Target, a hemerythrin domain-containing protein from Pseudobdellovibrionaceae: MKYTNVLIEDHEALRKLMKQVKSARLAPAKKEKALKLFFDLLDSHTEAEEMSLYKIRKENEWLRPDILEGLQEHRIAEELMAKIKRTKKRDLREAKIKVLCDYVKHHLDEEEEKLFPHFEKTISATQSKKLQKMYLAIREKTQKHQTEISHGAL

Starting nanobody, numbered sequentially along its chain: EVQLQASGGGFVQPGGSLRLSCAASGSLSGVESIGWFRQAPGKEREFVSAISLSRSGTSYYADSVKGRFTISRDNSKNTVYLQMNSLRAEDTATYYCAPKYKYTKDRPDFYWGQGTQVTVSS

Predicted starting complex, target first:
Amino acid sequence: MKYTNVLIEDHEALRKLMKQVKSARLAPAKKEKALKLFFDLLDSHTEAEEMSLYKIRKENEWLRPDILEGLQEHRIAEELMAKIKRTKKRDLREAKIKVLCDYVKHHLDEEEEKLFPHFEKTISATQSKKLQKMYLAIREKTQKHQTEISHGAL
Amino acid sequence: EVQLQASGGGFVQPGGSLRLSCAASGSLSGVESIGWFRQAPGKEREFVSAISLSRSGTSYYADSVKGRFTISRDNSKNTVYLQMNSLRAEDTATYYCAPKYKYTKDRPDFYWGQGTQVTVSS
């Protein structure tokens, strides 16, 4: 499977969670569970992407501007997540969640429509395979930690 | 929709110079920059240089070619040049040019084409 398809699969998982978080139909407890899963996946995805795909900014000035923009978007998403976590008023919290979801959607769409296609055309298969391995290793580490927390009282 | 054709390669001795051309057919509308890449036999394609088509015309270079290569475009904006000076044996490769799009609603349809051969040898 191509490295960018692995990234897009994680993007689709994020989109599914954002739909659940914004659902008018889900019970509040289920929406809070979806929000935690969304935050966990977003954190692990952005960290893994920064340590893999985004590293090419140092050697590839052609893709560097797009990657620098993506880095700033990751920092903003992290700030919004932190603000949501410390917001107690329900209506204000929901507004912040909506803004985060709209922002993340824009970020994911831009990567898939611009960065990934140019990455696929310009980066060698050997380098792409290395970056995929780095990405998956970091994603697996975070997934293992989440599974251990979930099963830790067993 | 845009097609780019690289030309101007040839045989040159070390220390020599060549000027490559990247000519566009079709519209450059929606193209953010044009980049040069090269591939030597048995090696992976690598980035060489790029130029933004914005008013600033910002140029980018791989470390291996900085100070020796200069990218430019003419006033018509349909042709990009790569001036290669102080050529070395390791510059021997097929050179390609490619567009970088501002955005696409569908996947951009570009292909590397035939490229132009640069051979640097005594």
């Amino acid at each position: 499977m191509k490295y960018t398809n692995v990234l897009i699969e994680d993007h689709e998982a994020l989109r599914k969670l954002m739909k659940q978080v914004k659902s008018a139909r889900l019970a509040p407890a289920k929406k809070e569970k979806a929000l935690k899963l969304f935050f966990d996946l977003l954190d692990s995805h952005t960290e893994a992407e920064e340590m893999s795909l985004y590293k090419i900014r140092k050697e590839n000035e052609w893709l560097r501007p797009d990657i620098l923009e993506g880095l700033q978007e990751h920092r903003i998403a992290e700030e919004l997540m932190a603000k949501i976590k410390r917001t107690k008023k329900r209506d204000l919290r929901e507004a912040k969640i909506k803004v985060l979801c709209d922002y993340v959607k824009h970020h994911l769409d831009e990567e898939e429509e611009k960065l990934f296609p140019h990455f696929e055309k310009t980066i060698s298969a050997t380098q792409s395979k290395k970056l995929q391995k780095m990405y998956l290793a970091i994603r697996e580490k975070t997934q293992k930690h989440q599974t251990e927390i979930s099963h830790g009282a067993l | 929709e845009v097609q780019l054709q690289a030309s101007g390669g040839g045989f040159v001795q070390p220390g020599g110079s060549l000027r490559l051309s990247c000519a566009a057919s079709g519209s450059l509308s929606g193209v953010e920059s044009i980049g040069w890449f090269r591939q030597a036999p048995g090696k992976e394609r690598e980035f060489v240089s790029a130029i933004s088509l914005s008013r600033s015309g910002t140029s980018y270079y791989a470390d291996s070619v900085k100070g020796r290569f200069t990218i430019s475009r003419d006033n018509s904006k349909n042709t990009v040049y790569l001036q290669m000076n102080s050529l070395r044996a390791e510059d021997t490769a097929t050179y390609y040019c490619a567009p970088k799009y501002k955005y696409t609603k569908d996947r951009p349809d570009f292909y590397w084409g035939q490229g132009t051969q640069v051979t640097v040898s005594s």

Nothing was measured at the bench; all structures and effects on binding were model predictions.

Predicted binding after D109Y and F110L, both in the binder's CDR3, was weaker. F110 had rested against target K121, while D109 had no steady partner. The candidate could not be placed reliably on the target, so the cause remained unclear.

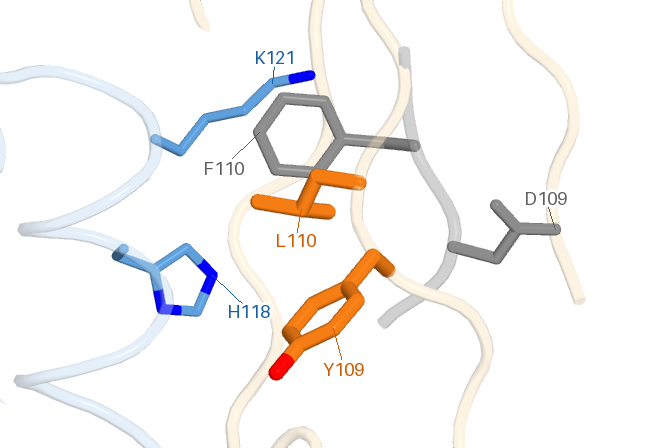
D109Y and F110L near target H118 and K121, with old side chains gray, new ones orange and target residues blue. Throughout, dashed lines are the polar contacts of just the one model drawn; a bond that most other predictions lack is treated as absent in the text.

With K100R and T104V in CDR3, the binder was expected to bind worse than the starting design. K100 had touched target W62 and H118, hydrogen-bonded to the W62 backbone and formed a salt bridge with D66. T104 had hydrogen-bonded to the backbone of target E113. No dependable pose emerged, and neither mutation could be blamed alone.

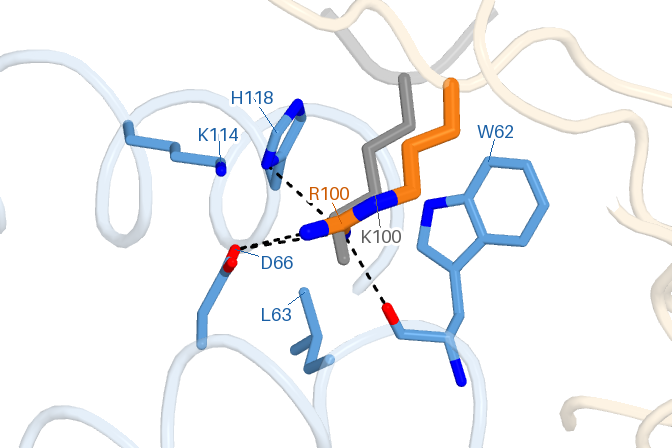
K100R among target W62, L63, D66, K114 and H118.

S33K in CDR1 and A98L in CDR3 were predicted to leave the binder better able to bind. Position 33 gave up a hydrogen bond to target W62, only grazing W62 and P65. Whereas A98 had brushed target W62, leucine lay against K121, which also gained contacts with binder F110 and W112. This packing may have outweighed lost framework contacts with target E61 and T126. The candidate became the current lead.

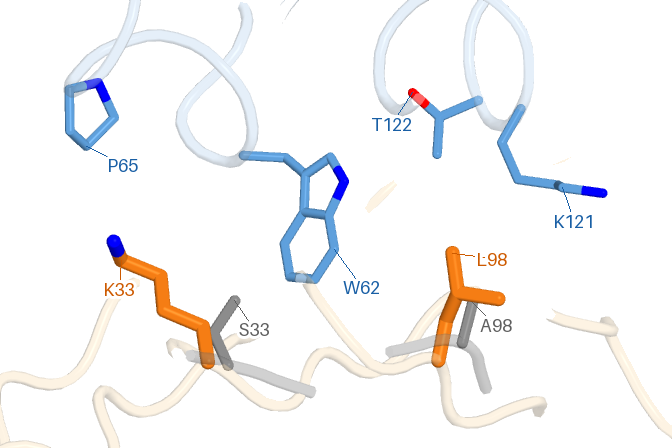
S33K and A98L with target W62, P65, K121 and T122.

When the lead took on K100R and K105R, its modelled engagement was severely impaired. Both CDR3 lysines had formed salt bridges, K100 with target D66 and K105 with target E113. Although arginine preserved the charges, no convincing complex was found.

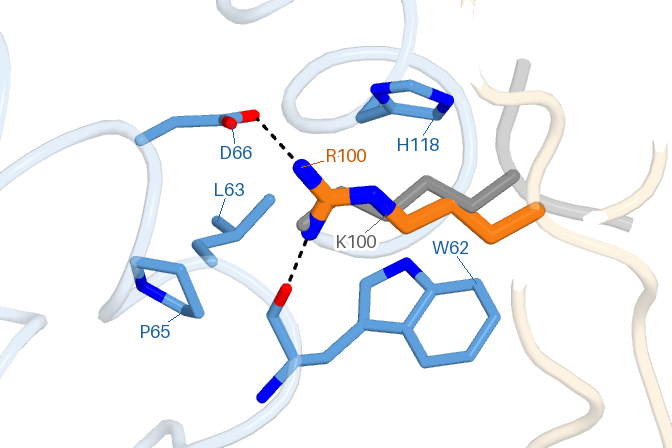
K100R beside target W62, L63, P65, D66 and H118.

Computed binding after G35R and L98P was much weaker. G35 in CDR1 had sat at the edge of target W62, and L98 against target K121. Arginine may have crowded the interface, or proline distorted the base of CDR3, but there was no reliable pose to confirm either.

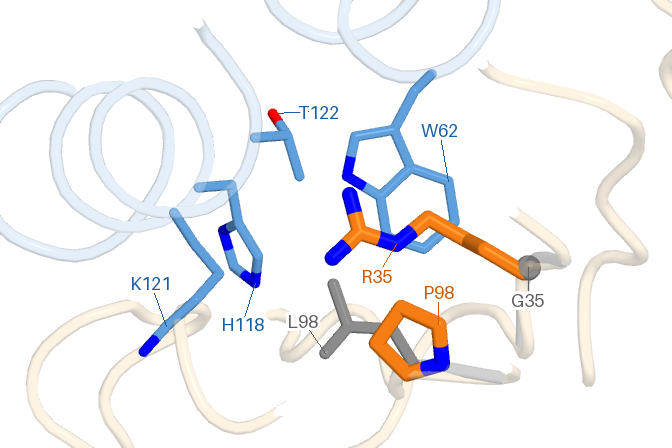
G35R and L98P overlaid on the earlier pose, near target W62, H118, K121 and T122.

With K100R alone, the binder was predicted to bind far worse, and its placement was again uncertain. Positive charge was therefore not enough. Arginine's broad guanidinium group probably fitted poorly where lysine had reached between target W62, D66 and H118.

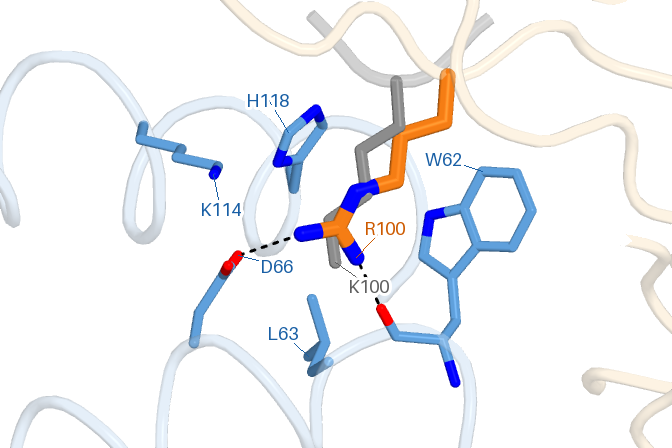
K100R with target W62, L63, D66, K114 and H118.

The CDR1 mutation E32N was expected to leave the binder less able to bind. Glutamate had formed a salt bridge with target K114 while lying near the like-charged D66, and asparagine held no lasting contact. The attraction apparently mattered more than the repulsion.

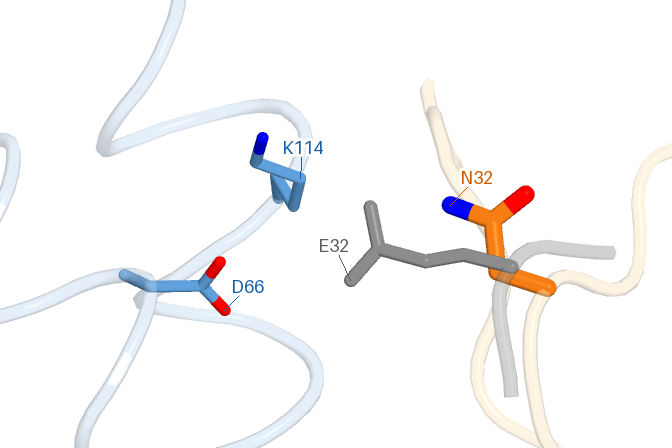
E32N near target D66 and K114.

Once Y103K and T104V entered CDR3, predicted engagement was enhanced. Y103 had only skimmed target E110 and E113, whereas lysine lay against E113 and formed a salt bridge with it. V104 lost threonine's side-chain hydrogen bond but kept the backbone bond to target E113 and the packing against P117. Binder R107 also paired with target E120, while approaching the like-charged K2. Better charge matching plausibly helped, and both mutations were carried forward.

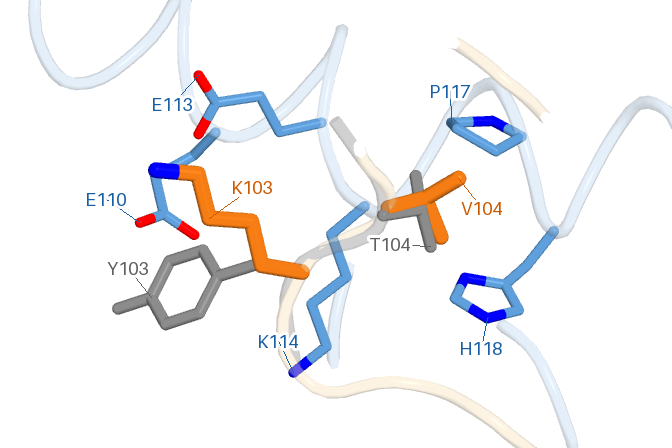
Y103K and T104V with target E110, E113, K114, P117 and H118.

Modelled binding after K100Y was stronger. Tyrosine replaced the salt bridge to target D66 with a hydrogen bond and nestled against W62, L63, D66, K114 and H118. Binder K33 now leaned on target W62 and took over the bond to its backbone. An aromatic ring with a polar tip seemed to suit this partly hydrophobic, partly charged site better than either lysine or arginine. This candidate became the current lead.

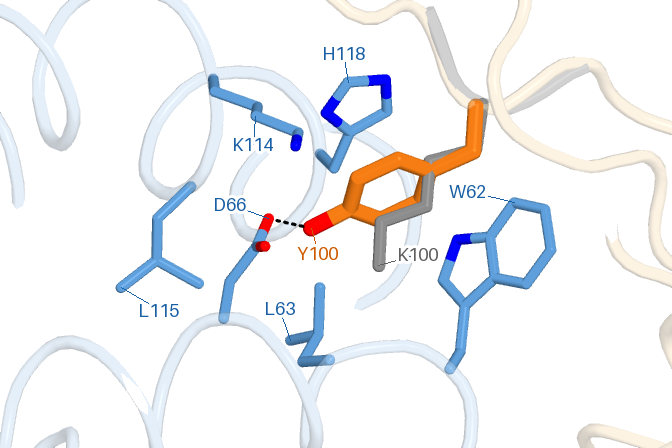
K100Y among target W62, L63, D66, K114, L115 and H118.

With I34A and Y100D in place, the binder was expected to bind much worse, and no trustworthy pose remained. Aspartate removed the ring and presumably brought negative charge near target D66. I34 in CDR1 had scarcely reached target W62, but shrinking it could also have loosened the nanobody's core.

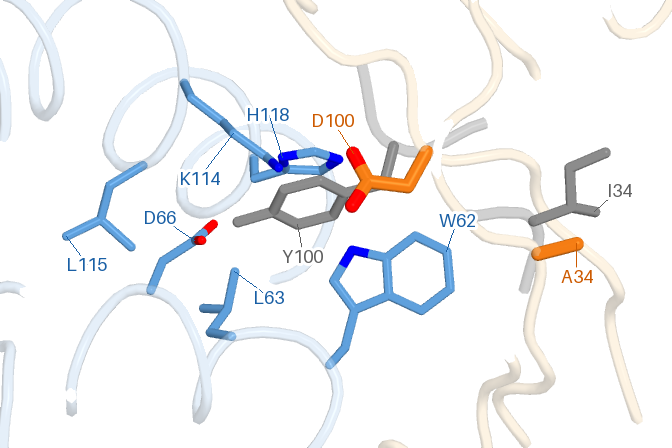
I34A and Y100D near target W62, D66, K114 and H118.

L98I and F110N were predicted to leave the binder about as able to bind. Isoleucine settled against target W62, which L98 by then only brushed. N110 lost phenylalanine's packing and backbone bond with target K121, but binder Y111 came to rest there instead. Gains and losses seemingly cancelled, and the lead was unchanged.

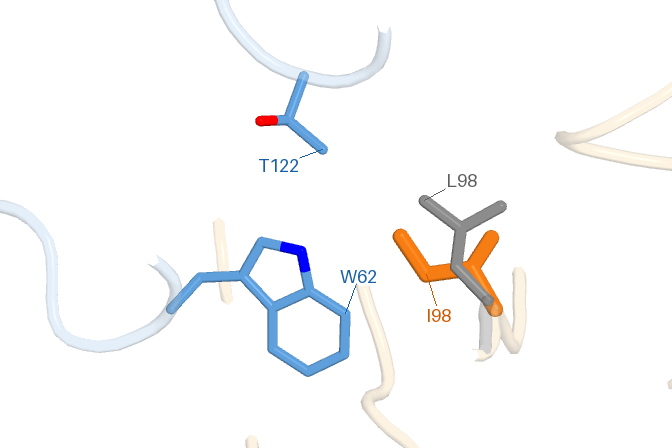
L98I beside target W62 and T122.

When the framework took on A50K, computed engagement was greatly impaired. Alanine had sat directly against target W62. The candidate had no dependable pose, suggesting that a long, charged side chain could not fit where a methyl group had.

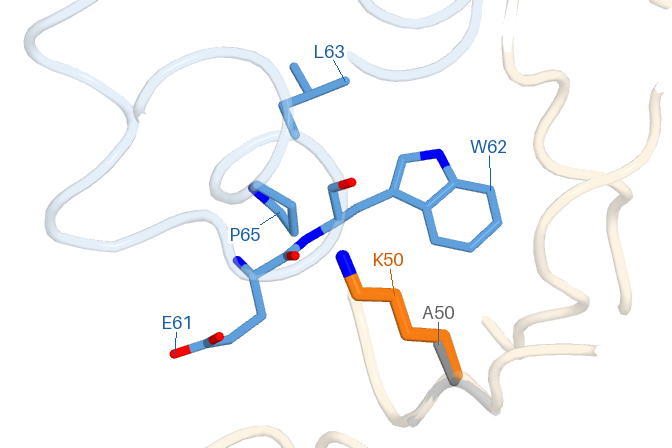
A50K overlaid on the earlier pose, near target E61, W62, L63 and P65.

Predicted binding after Y100A and D109N was much weaker. Alanine still touched target W62 and H118 but lost L63, K114 and D66, including the hydrogen bond. Position 109 grazed target K121 both before and after, making the missing tyrosine the likelier cause.

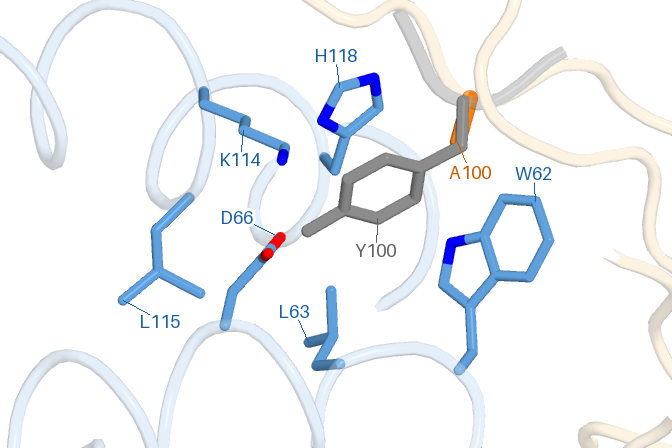
Y100A among target W62, L63, D66, K114, L115 and H118.

With Y101S and K102R in CDR3, the binder was modelled as binding far worse. Serine kept the backbone hydrogen bond to target H118, and arginine, like lysine, made only glancing contact near target K114. The contacts did not explain the loss.

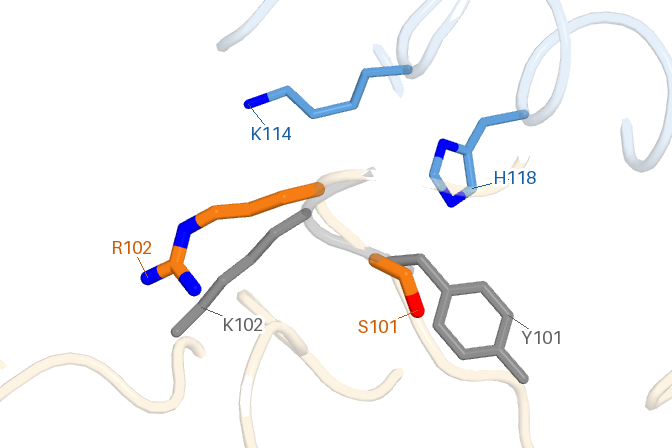
Y101S and K102R near target K114 and H118.

L98D and D109N were expected to leave binding about the same. D98 replaced faint contacts with a salt bridge to target K121, while N109 lost touch with that residue. The pose shifted, and binder F37 left target W62 and T122 for K121, perhaps offsetting the new bridge. Neither mutation was kept.

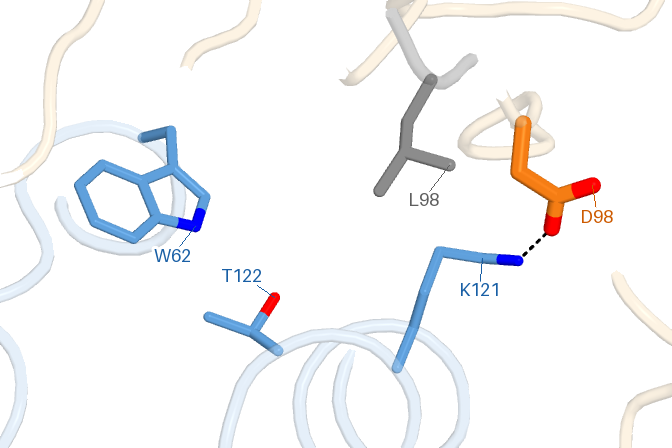
L98D with target W62, K121 and T122.

When CDR3 took on R107K and F110L, predicted engagement was enhanced. R107 by then only skimmed target P117 and E120, and lysine had no steady partner. L110 still lay against target K121 but lost its backbone hydrogen bond there, while binder Y111 gained one. Framework E44 lost its bond to target S124. These exchanges did not clearly explain the gain, but the candidate became the current lead.

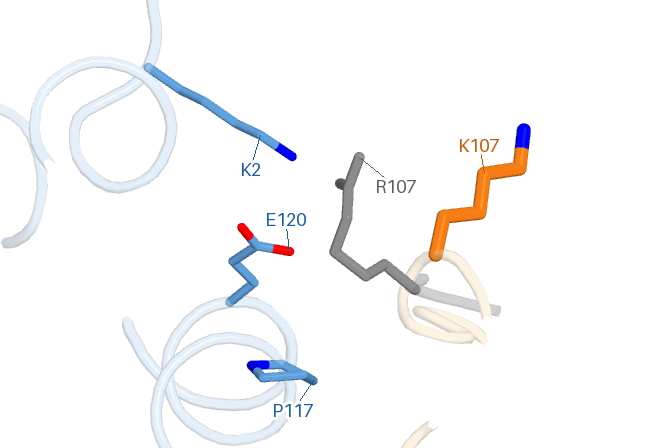
R107K near target K2, P117 and E120.

Computed binding after G35I and K103Y was much weaker. Isoleucine pressed against target W62, which glycine had hardly reached, while binder F47, A50 and Y100 lost packing against target E61, W62 and D66, respectively. Y103 also gave up the salt bridge to target E113. Both crowding and lost charge pairing may have contributed.

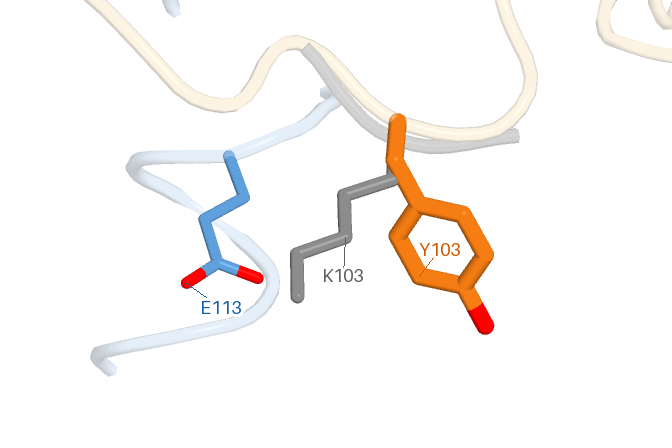
K103Y beside target E113.

The best design carried S33K, A98L, K100Y, Y103K, T104V, R107K and F110L. It had a confidently modelled interface and was predicted to bind far better than the starting nanobody.

Final sequence: EVQLQASGGGFVQPGGSLRLSCAASGSLSGVEKIGWFRQAPGKEREFVSAISLSRSGTSYYADSVKGRFTISRDNSKNTVYLQMNSLRAEDTATYYCLPYYKKVKDKPDLYWGQGTQVTVSS

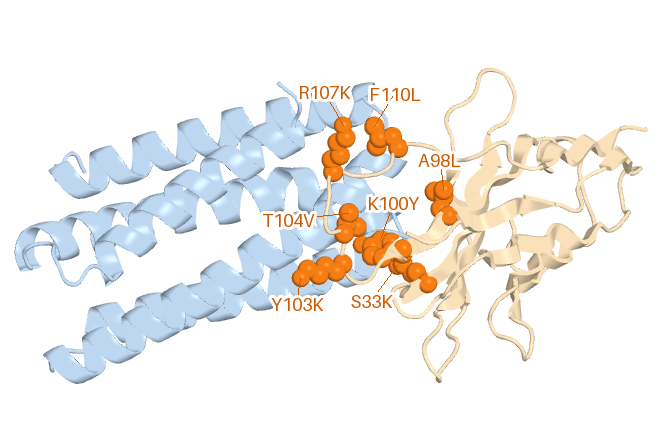
The final complex, with the target pale blue, the binder pale orange and side chains that differ from the start as orange spheres.

Overall, the predictions favored a binder that surrounded target W62 with K33, the aromatic F37 and F47, and a small A50. Tyrosine at binder position 100 was the clearest individual gain, offering a ring for packing and a hydroxyl for target D66. The favored designs also matched charges, pairing binder E32 with target K114 and binder K103 with target E113. Nonpolar V104, P108, L110 and W112 covered the target's stretch from P117 to T122, supported by CDR3 backbone hydrogen bonds, although the mutations there were tested only in pairs.

The predictions disfavored arginine at binder position 100, lysine at 50 and asparagine in place of the acid at 32. Paired mutations also argued, less directly, against small or acidic residues at 100, bulk at 35, proline at 98 and replacing Y101 and K102 together.